# A nanobody against a HicB family antitoxin

The surface we are looking at is a helix lying beside a strand, where hydrophobic side chains are bordered by acidic ones. It belongs to our target, a bacterial HicB family antitoxin from a type II toxin-antitoxin system.

Here is the target: MENKLKLTIVYTPCEEGGYTAYIKEMRGVISEGETKQEARENVLDALGLMLEVDREESELEDSTTDKISDELIILV

And here is the starting nanobody: QVQLVESGGGLVQAGGSLRLSCAASGRSMRTQTMGWFRQAQGKEREFVATIQPLGRRTYYTNSVKGRFTISRDDATNTVYLQMNSLKPEDTAIYYCAASQGFFGGPSKRAEYYDYWGQGTQVTVSS

Backbone model:
């Protein structure tokens, strides 16, 4: 069975030109760009920032120990 | 609940400097997108500068690039706008703003920001 990760980028044209974009499944991940491609690149950067913030907040949790972790690297 | 209070505005001669402060309470600004906007009389509120969570990247509108610097001090929960080489065109009410969103590139739109300060007047005389 194949495991898939699916996210949806929603683009909204701006009155002054260009696009806003957000990730439908993840609230608060937003960007703009002069083109769809630029907006896409920026929203993926915003997703990375959100994950980085969450990672740092998780590391501040006081826990001793025997944690084992792996990284999942997703190329987009 | 987040409250933002600006200070440091005033009257200054062209070519002078001012440092605006935005003190936040109720939540750490470390994980918030923070920005400065300004509104001159008779004009729409405009983007000045923004700083990403964790102090990663800063962005500036073109007219202030090289003259203004946004920064944050997480120990005092304060965001600053250092304004150098001030021009009469910089005269405006300056607003601090905060957003819970994560933005790639500059976050220029006022509608992206959830919390706003009361504003502080900056007047640059020629």
């Amino acid at each position: 069975m194949e495991n898939k990760l699916k996210l949806t980028i929603v683009y909204t044209p701006c009155e002054e030109g260009g696009y806003t974009a957000y990730i439908k499944e993840m609230r608060g991940v937003i960007s703009e760009g002069e083109t769809k491609q630029e907006a896409r690149e920026n929203v993926l950067d915003a997703l990375g920032l959100m994950l980085e913030v969450d990672r740092e907040e998780s590391e501040l949790e006081d826990s001793t120990t025997d944690k084992i972790s792996d990284e999942l690297i997703i190329l987009v | 609940q987040v409250q933002l209070v600006e200070s440091g505005g005033g009257l200054v001669q062209a070519g002078g400097s001012l440092r605006l402060s935005c003190a936040a309470s109720g939540r750490s600004m470390r994980t918030q997108t923070m920005g400065w906007f300004r509104q001159a009389q008779g004009k729409e509120r405009e983007f000045v500068a923004t700083i990403q969570p964790l102090g990663r990247r800063t962005y500036y509108t073109n007219s202030v690039k090289g003259r203004f610097t946004i920064s944050r001090d997480d120990a005092t929960n304060t965001v600053y706008l250092q304004m150098n080489s001030l021009k009469p065109e910089d005269t405006a009410i300056y607003y601090c703003a905060a957003s819970q969103g994560f933005f790639g590139g500059p976050s220029k739109r006022a509608e992206y920001y959830d919390y706003w300060g009361q504003g502080t007047q900056v007047t640059v005389s020629s």

Both structures and outcomes are computed, not measured: each effect reflects how a structure prediction model rates the interface.

Numbering runs sequentially along each chain, without an antibody scheme. I always label target residues as the target's, so all others belong to the binder. At the start, CDR1 and CDR2 meet the helix, while CDR3 reaches both helix and strand. Each round mutates the parent, our best design so far.

## CDR3 along the target strand

We begin with G104->D, which is a predicted loss. The parent's glycine makes a backbone hydrogen bond with target I30, and the mutant cannot be placed reliably. An aspartate here would lie near target D45, so charge repulsion is a plausible cause.

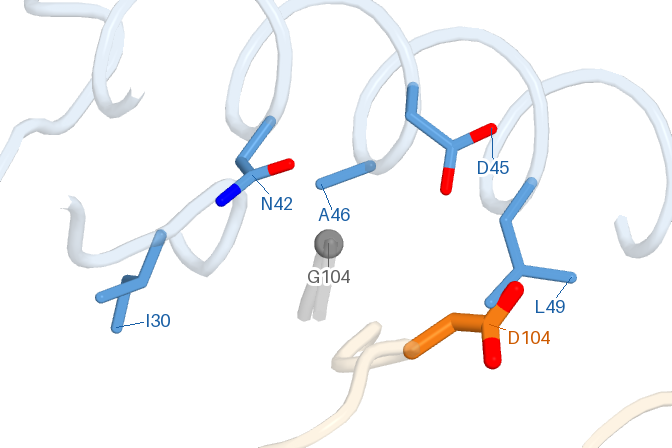
G104->D is overlaid on the parent's pose near target I30, D45 and A46, with the old side chain gray, the new one orange and target residues blue. Each close-up shows one of several predicted models, with close polar atoms joined by dashes; the text counts only contacts that most of the models share.

Next comes G101->L, and the modelled interaction gets stronger. Glycine only grazes target G28, whereas leucine rests against target G28 and I30. The added hydrophobic contact probably outweighs L54 parting from target E56. We carry L101 forward.

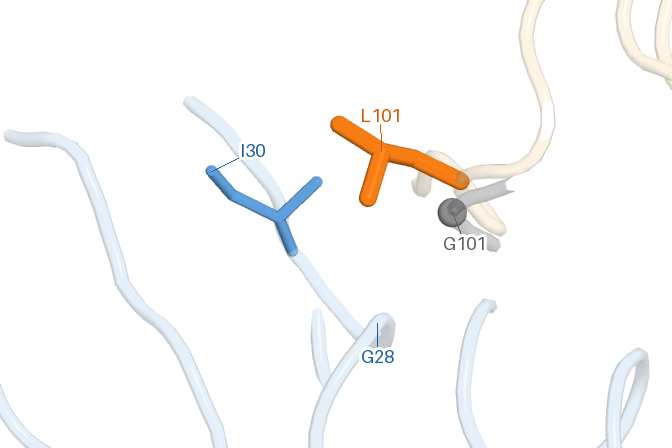
G101->L is shown beside target G28 and I30.

Round three pairs R30->N in CDR1 with G104->T, for a predicted loss. Threonine trades the backbone bond with target I30 for hydrogen bonds to target S31 and N42, and touches target D45 and A46. Meanwhile, position 30 gives up its salt bridge to target E56. Either mutation could be responsible.

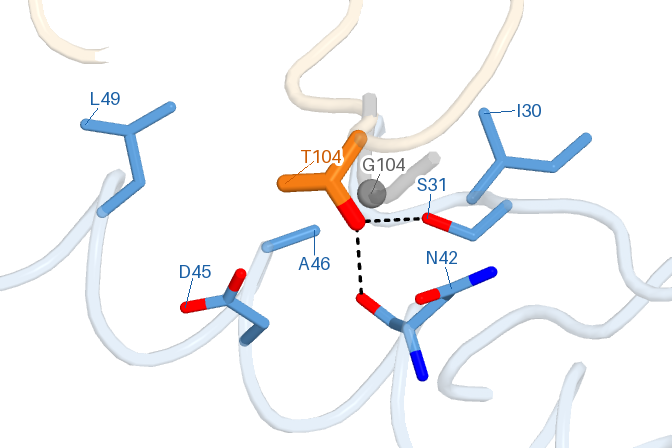
G104->T sits among target I30, S31, N42, D45 and A46.

With G105->A and R109->S, the modelled interaction gets much weaker. In the parent, G105 brushes target N42, and R109 forms salt bridges with target E16 and E32. No dependable pose emerges afterwards. Serine cannot supply that charge pairing, and alanine may restrict the loop.

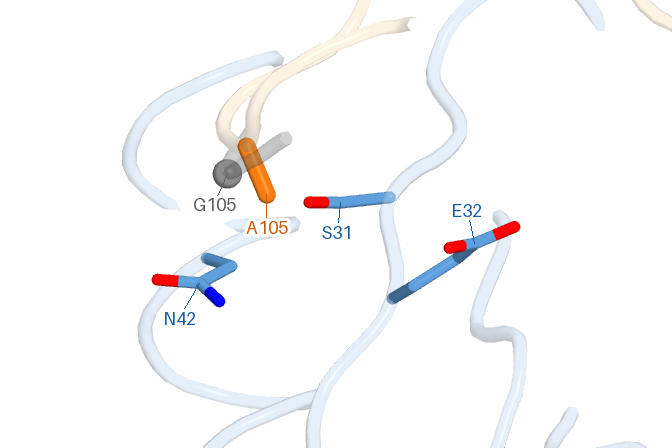
G105->A appears with target S31, E32 and N42.

Q100->P together with F103->Y is predicted to be harmful. Position 100 has no lasting contact either way. Tyrosine keeps the contact with target I30, extends to target S31 and hydrogen-bonds to target E32, but Y112 loses its own bond to that glutamate. The tyrosines may compete, or proline may strain the loop.

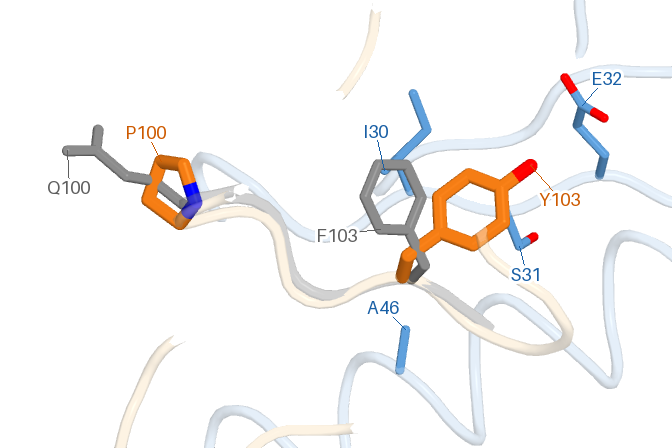
F103->Y and Q100->P are shown with target I30, S31 and E32.

Now take L101->E with G104->Y: a large predicted loss. The leucine that covers target G28 and I30 is gone, as is the glycine bonded to the strand, and the binder's placement becomes uncertain. A charge probably suits that nonpolar patch poorly, and tyrosine may be too bulky for position 104.

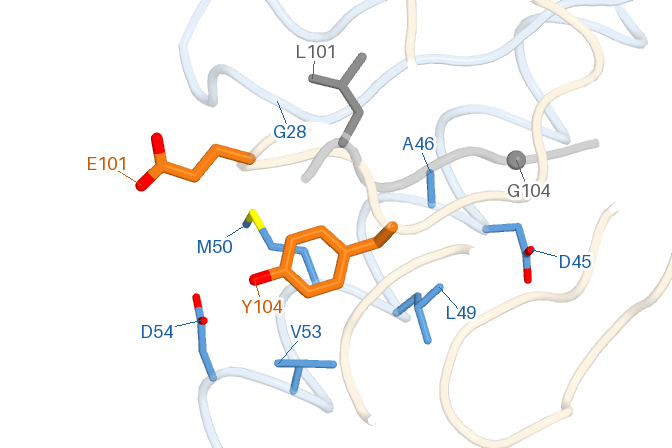
G104->Y and L101->E are overlaid on the parent's pose near target G28, D45, A46 and L49.

## Where strand and helix meet

Round seven combines F102->R and Y112->E, and the pair is predicted to be very harmful. F102 ordinarily lies against target L49, M50 and V53 while its backbone bonds to target G28 and I30. Y112 touches target I30 and hydrogen-bonds to target E32. The mutant has no trustworthy pose, but it would presumably put a positive charge among hydrophobic groups and an acid beside an acid.

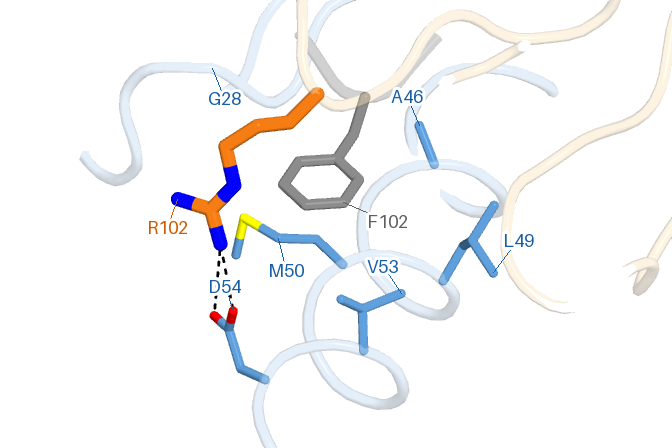
F102->R is drawn with target G28, L49, M50 and V53.

Round eight combines G104->S and E111->S, for a predicted gain. Serine 104 exchanges the backbone bond with target I30 for hydrogen bonds to target S31, D45 and A46, and nestles against target N42. R109 also settles against target E32. Position 111 makes no regular contact before or after, so S104 is the likelier contributor, though it is not tested alone. Both serines join the parent.

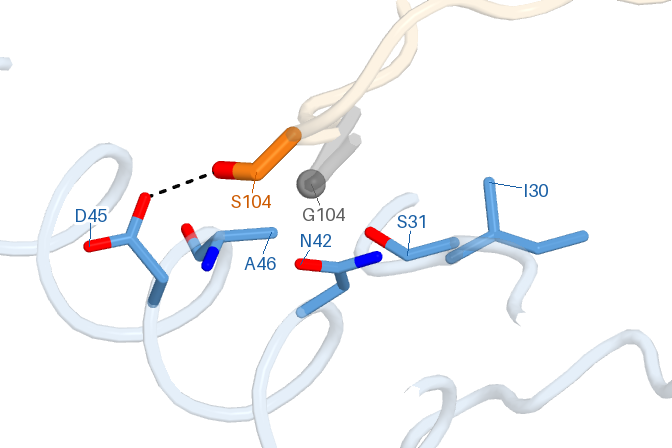
G104->S lies among target I30, S31, N42, D45 and A46.

When we make T31->Y and Y112->D, the modelled interaction gets much weaker. The parent's T31 fits against target V53 and E57, and Y112 against target I30. The new complex is too uncertain to read. A large ring may crowd the helix, while aspartate may be repelled by target E32.

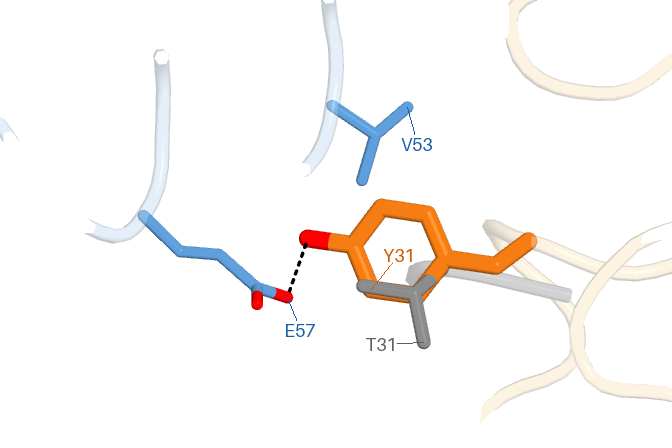
T31->Y is shown beside target V53 and E57.

F103->I with Y112->F brings a large predicted loss. Both positions still touch target I30, and F112 also reaches target E32. S104 swaps its bond to target S31 for backbone pairing with target I30 and E32. These contacts do not explain so large a drop.

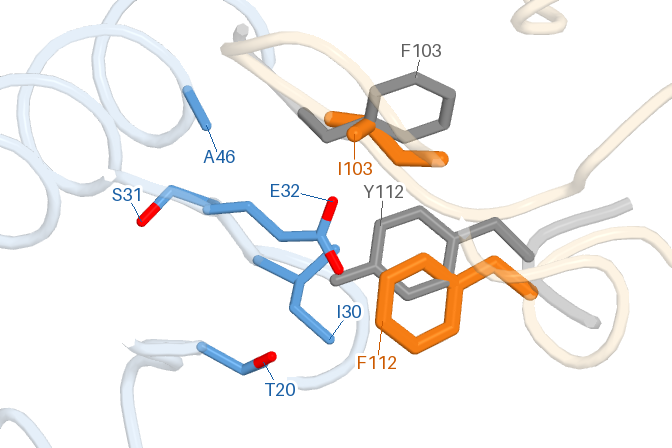
Y112->F and F103->I appear with target T20, I30, S31 and E32.

## The helix face and the loops around it

In CDR2, R56->P is predicted to be harmful. In this parent, the arginine lies across target L49 and forms salt bridges with target D45 and E52. Proline keeps none of that, and S104 loses its bond to target A46. The cost could come from the missing contacts or from proline's constraint on the backbone.

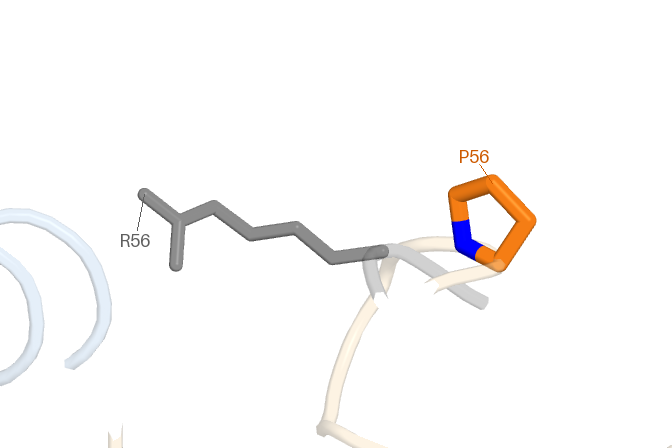
R56->P is shown with the parent overlaid on the new pose and no target residue close enough to draw.

For T31->N with L101->H, the result is a large predicted loss. Threonine's contacts with target V53 and E57 and leucine's with target G28 and I30 give way to an unresolved pose. Both replacements are more polar, which may suit the target's valine and isoleucine poorly.

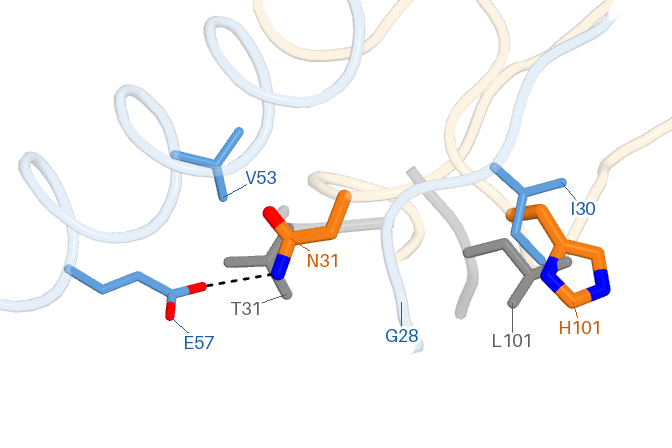
L101->H and T31->N are drawn with target G28, I30, V53 and E57.

Then come F102->K and Y112->K, and the modelled interaction gets far weaker. We remove the rings that cover target L49, M50, V53 and I30, and the model finds no convincing arrangement. Although the target is acidic, positive charge seems a poor substitute for aromatic contact here.

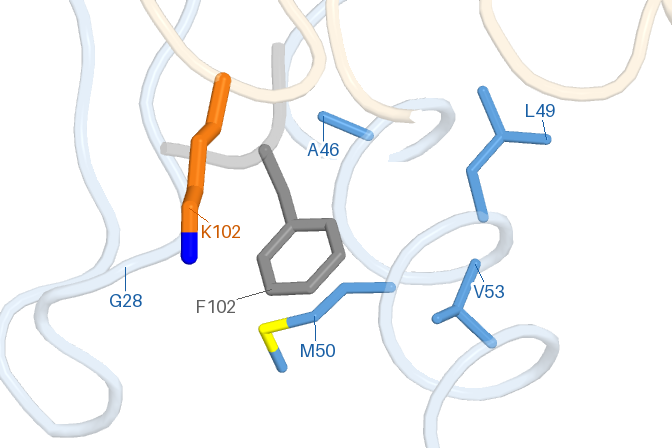
F102->K is seen with target G28, L49, M50 and V53.

Q32->L in CDR1 with S107->M in CDR3 is predicted to be helpful. Position 32 has no persistent contact in either form, and methionine drops serine's glancing touch on target E32. Elsewhere, F103 spreads onto target S31 and E32, S104 leans on target A46 instead of hydrogen-bonding to it, and P53 leaves target L49. I infer an indirect effect on loop shape, which could come from either mutation. Both are carried forward.

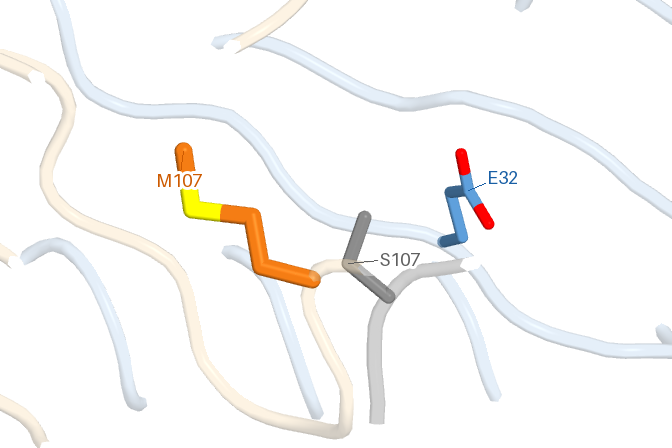
S107->M is shown with target E32.

## The hydrophobic patch and its acidic rim

L101->A, on its own, gives a predicted loss. Alanine only skims target G28 and I30, which leucine covers. This agrees with round two: the position appears to need enough nonpolar length to reach the strand.

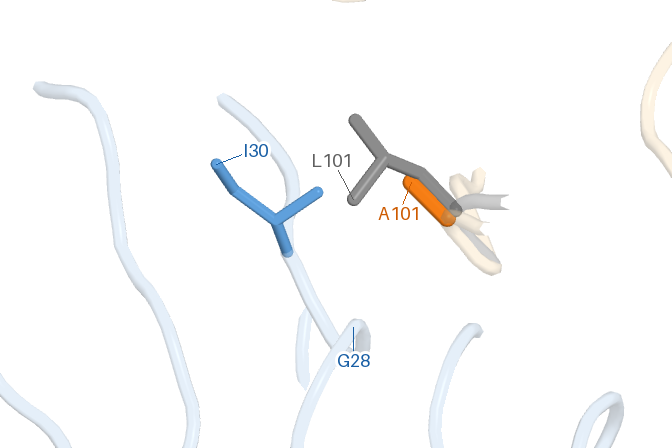
L101->A appears beside target G28 and I30.

Back in CDR2, R57->A is predicted to be harmless, with essentially no change. The salt bridge to target D45 disappears, and alanine puts nothing in its place. Salt bridges exposed to water often contribute little, which may be the case here. The parent keeps R57.

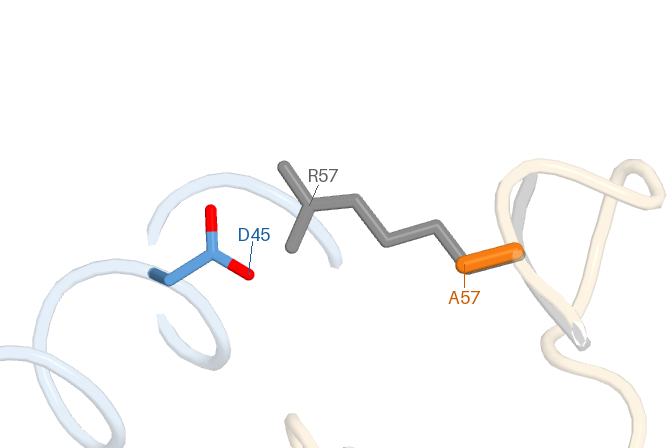
R57->A is drawn with target D45.

With L54->G and F102->G, we see a large predicted loss. In the parent, L54 presses on target E52, V53 and E56, and F102 on target L49, M50 and V53. Without those side chains, the binder has no reliable placement. Lost hydrophobic contact and floppier loops are both plausible causes.

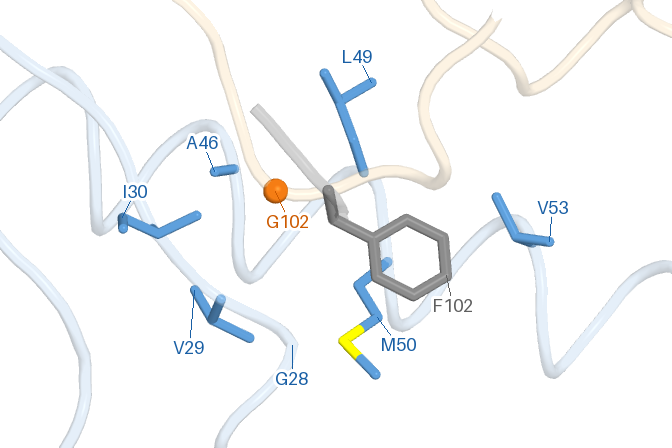
F102->G is shown among target G28, I30, L49, M50 and V53.

L101->R paired with R109->A makes the modelled interaction much weaker. Arginine 101 still touches target I30 but leaves target G28, and alanine 109 forfeits the salt bridges to target E16 and E32. F103 also withdraws from target S31 and E32. R30 gains a salt bridge to target E56, apparently too little to offset the looser hold on the strand.

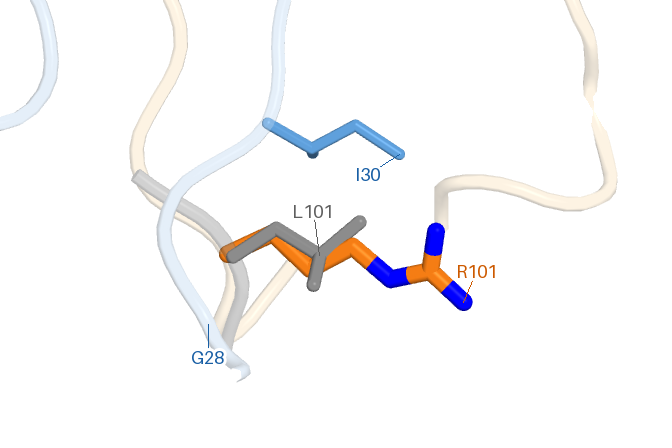
L101->R lies beside target G28 and I30.

R56->Y leaves the modelled interaction about the same. Tyrosine gives up the salt bridge to target E52 but lies against both that residue and target L49. Set beside the proline result, this suggests that surface contact or backbone freedom matters more here than charge. The parent keeps R56.

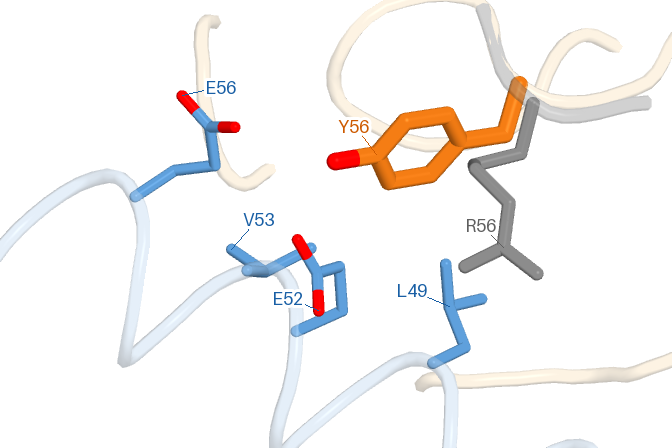
R56->Y appears with target L49, E52, V53 and E56.

## The whole interface

The best design carries Q32->L, G101->L, G104->S, S107->M and E111->S. It shows a large predicted gain over the start, and its interface is modelled with confidence.

Here is its sequence: QVQLVESGGGLVQAGGSLRLSCAASGRSMRTLTMGWFRQAQGKEREFVATIQPLGRRTYYTNSVKGRFTISRDDATNTVYLQMNSLKPEDTAIYYCAASQLFFSGPMKRASYYDYWGQGTQVTVSS

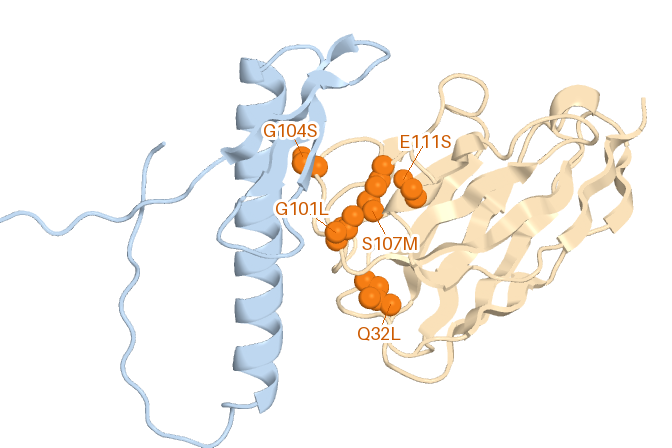
The final complex shows the target in pale blue and the binder in pale orange, with side chains that differ from the start as orange spheres.

So what does this target want? The predictions favor a hydrophobic CDR3 spanning strand and helix. The clearest evidence is for leucine at 101, over target G28 and I30. Beside it, they favor keeping F102 against target L49, M50 and V53, and F103 and Y112 along the strand, although those positions are only changed in pairs. At 104, they favor a small residue, with serine able to hydrogen-bond to both strand and helix.

Around that core, the favored design keeps T31 and L54 on the helix and R109 facing target E16 and E32, again on evidence from paired mutations. Charge appears less important in CDR2, where 57 accepts alanine and 56 accepts tyrosine. The predictions argue against proline at 56, a shorter side chain at 101 and aspartate at 104. Less directly, they also argue against bulk at 31 or 104, and against charged replacements at 101, 102 and 112.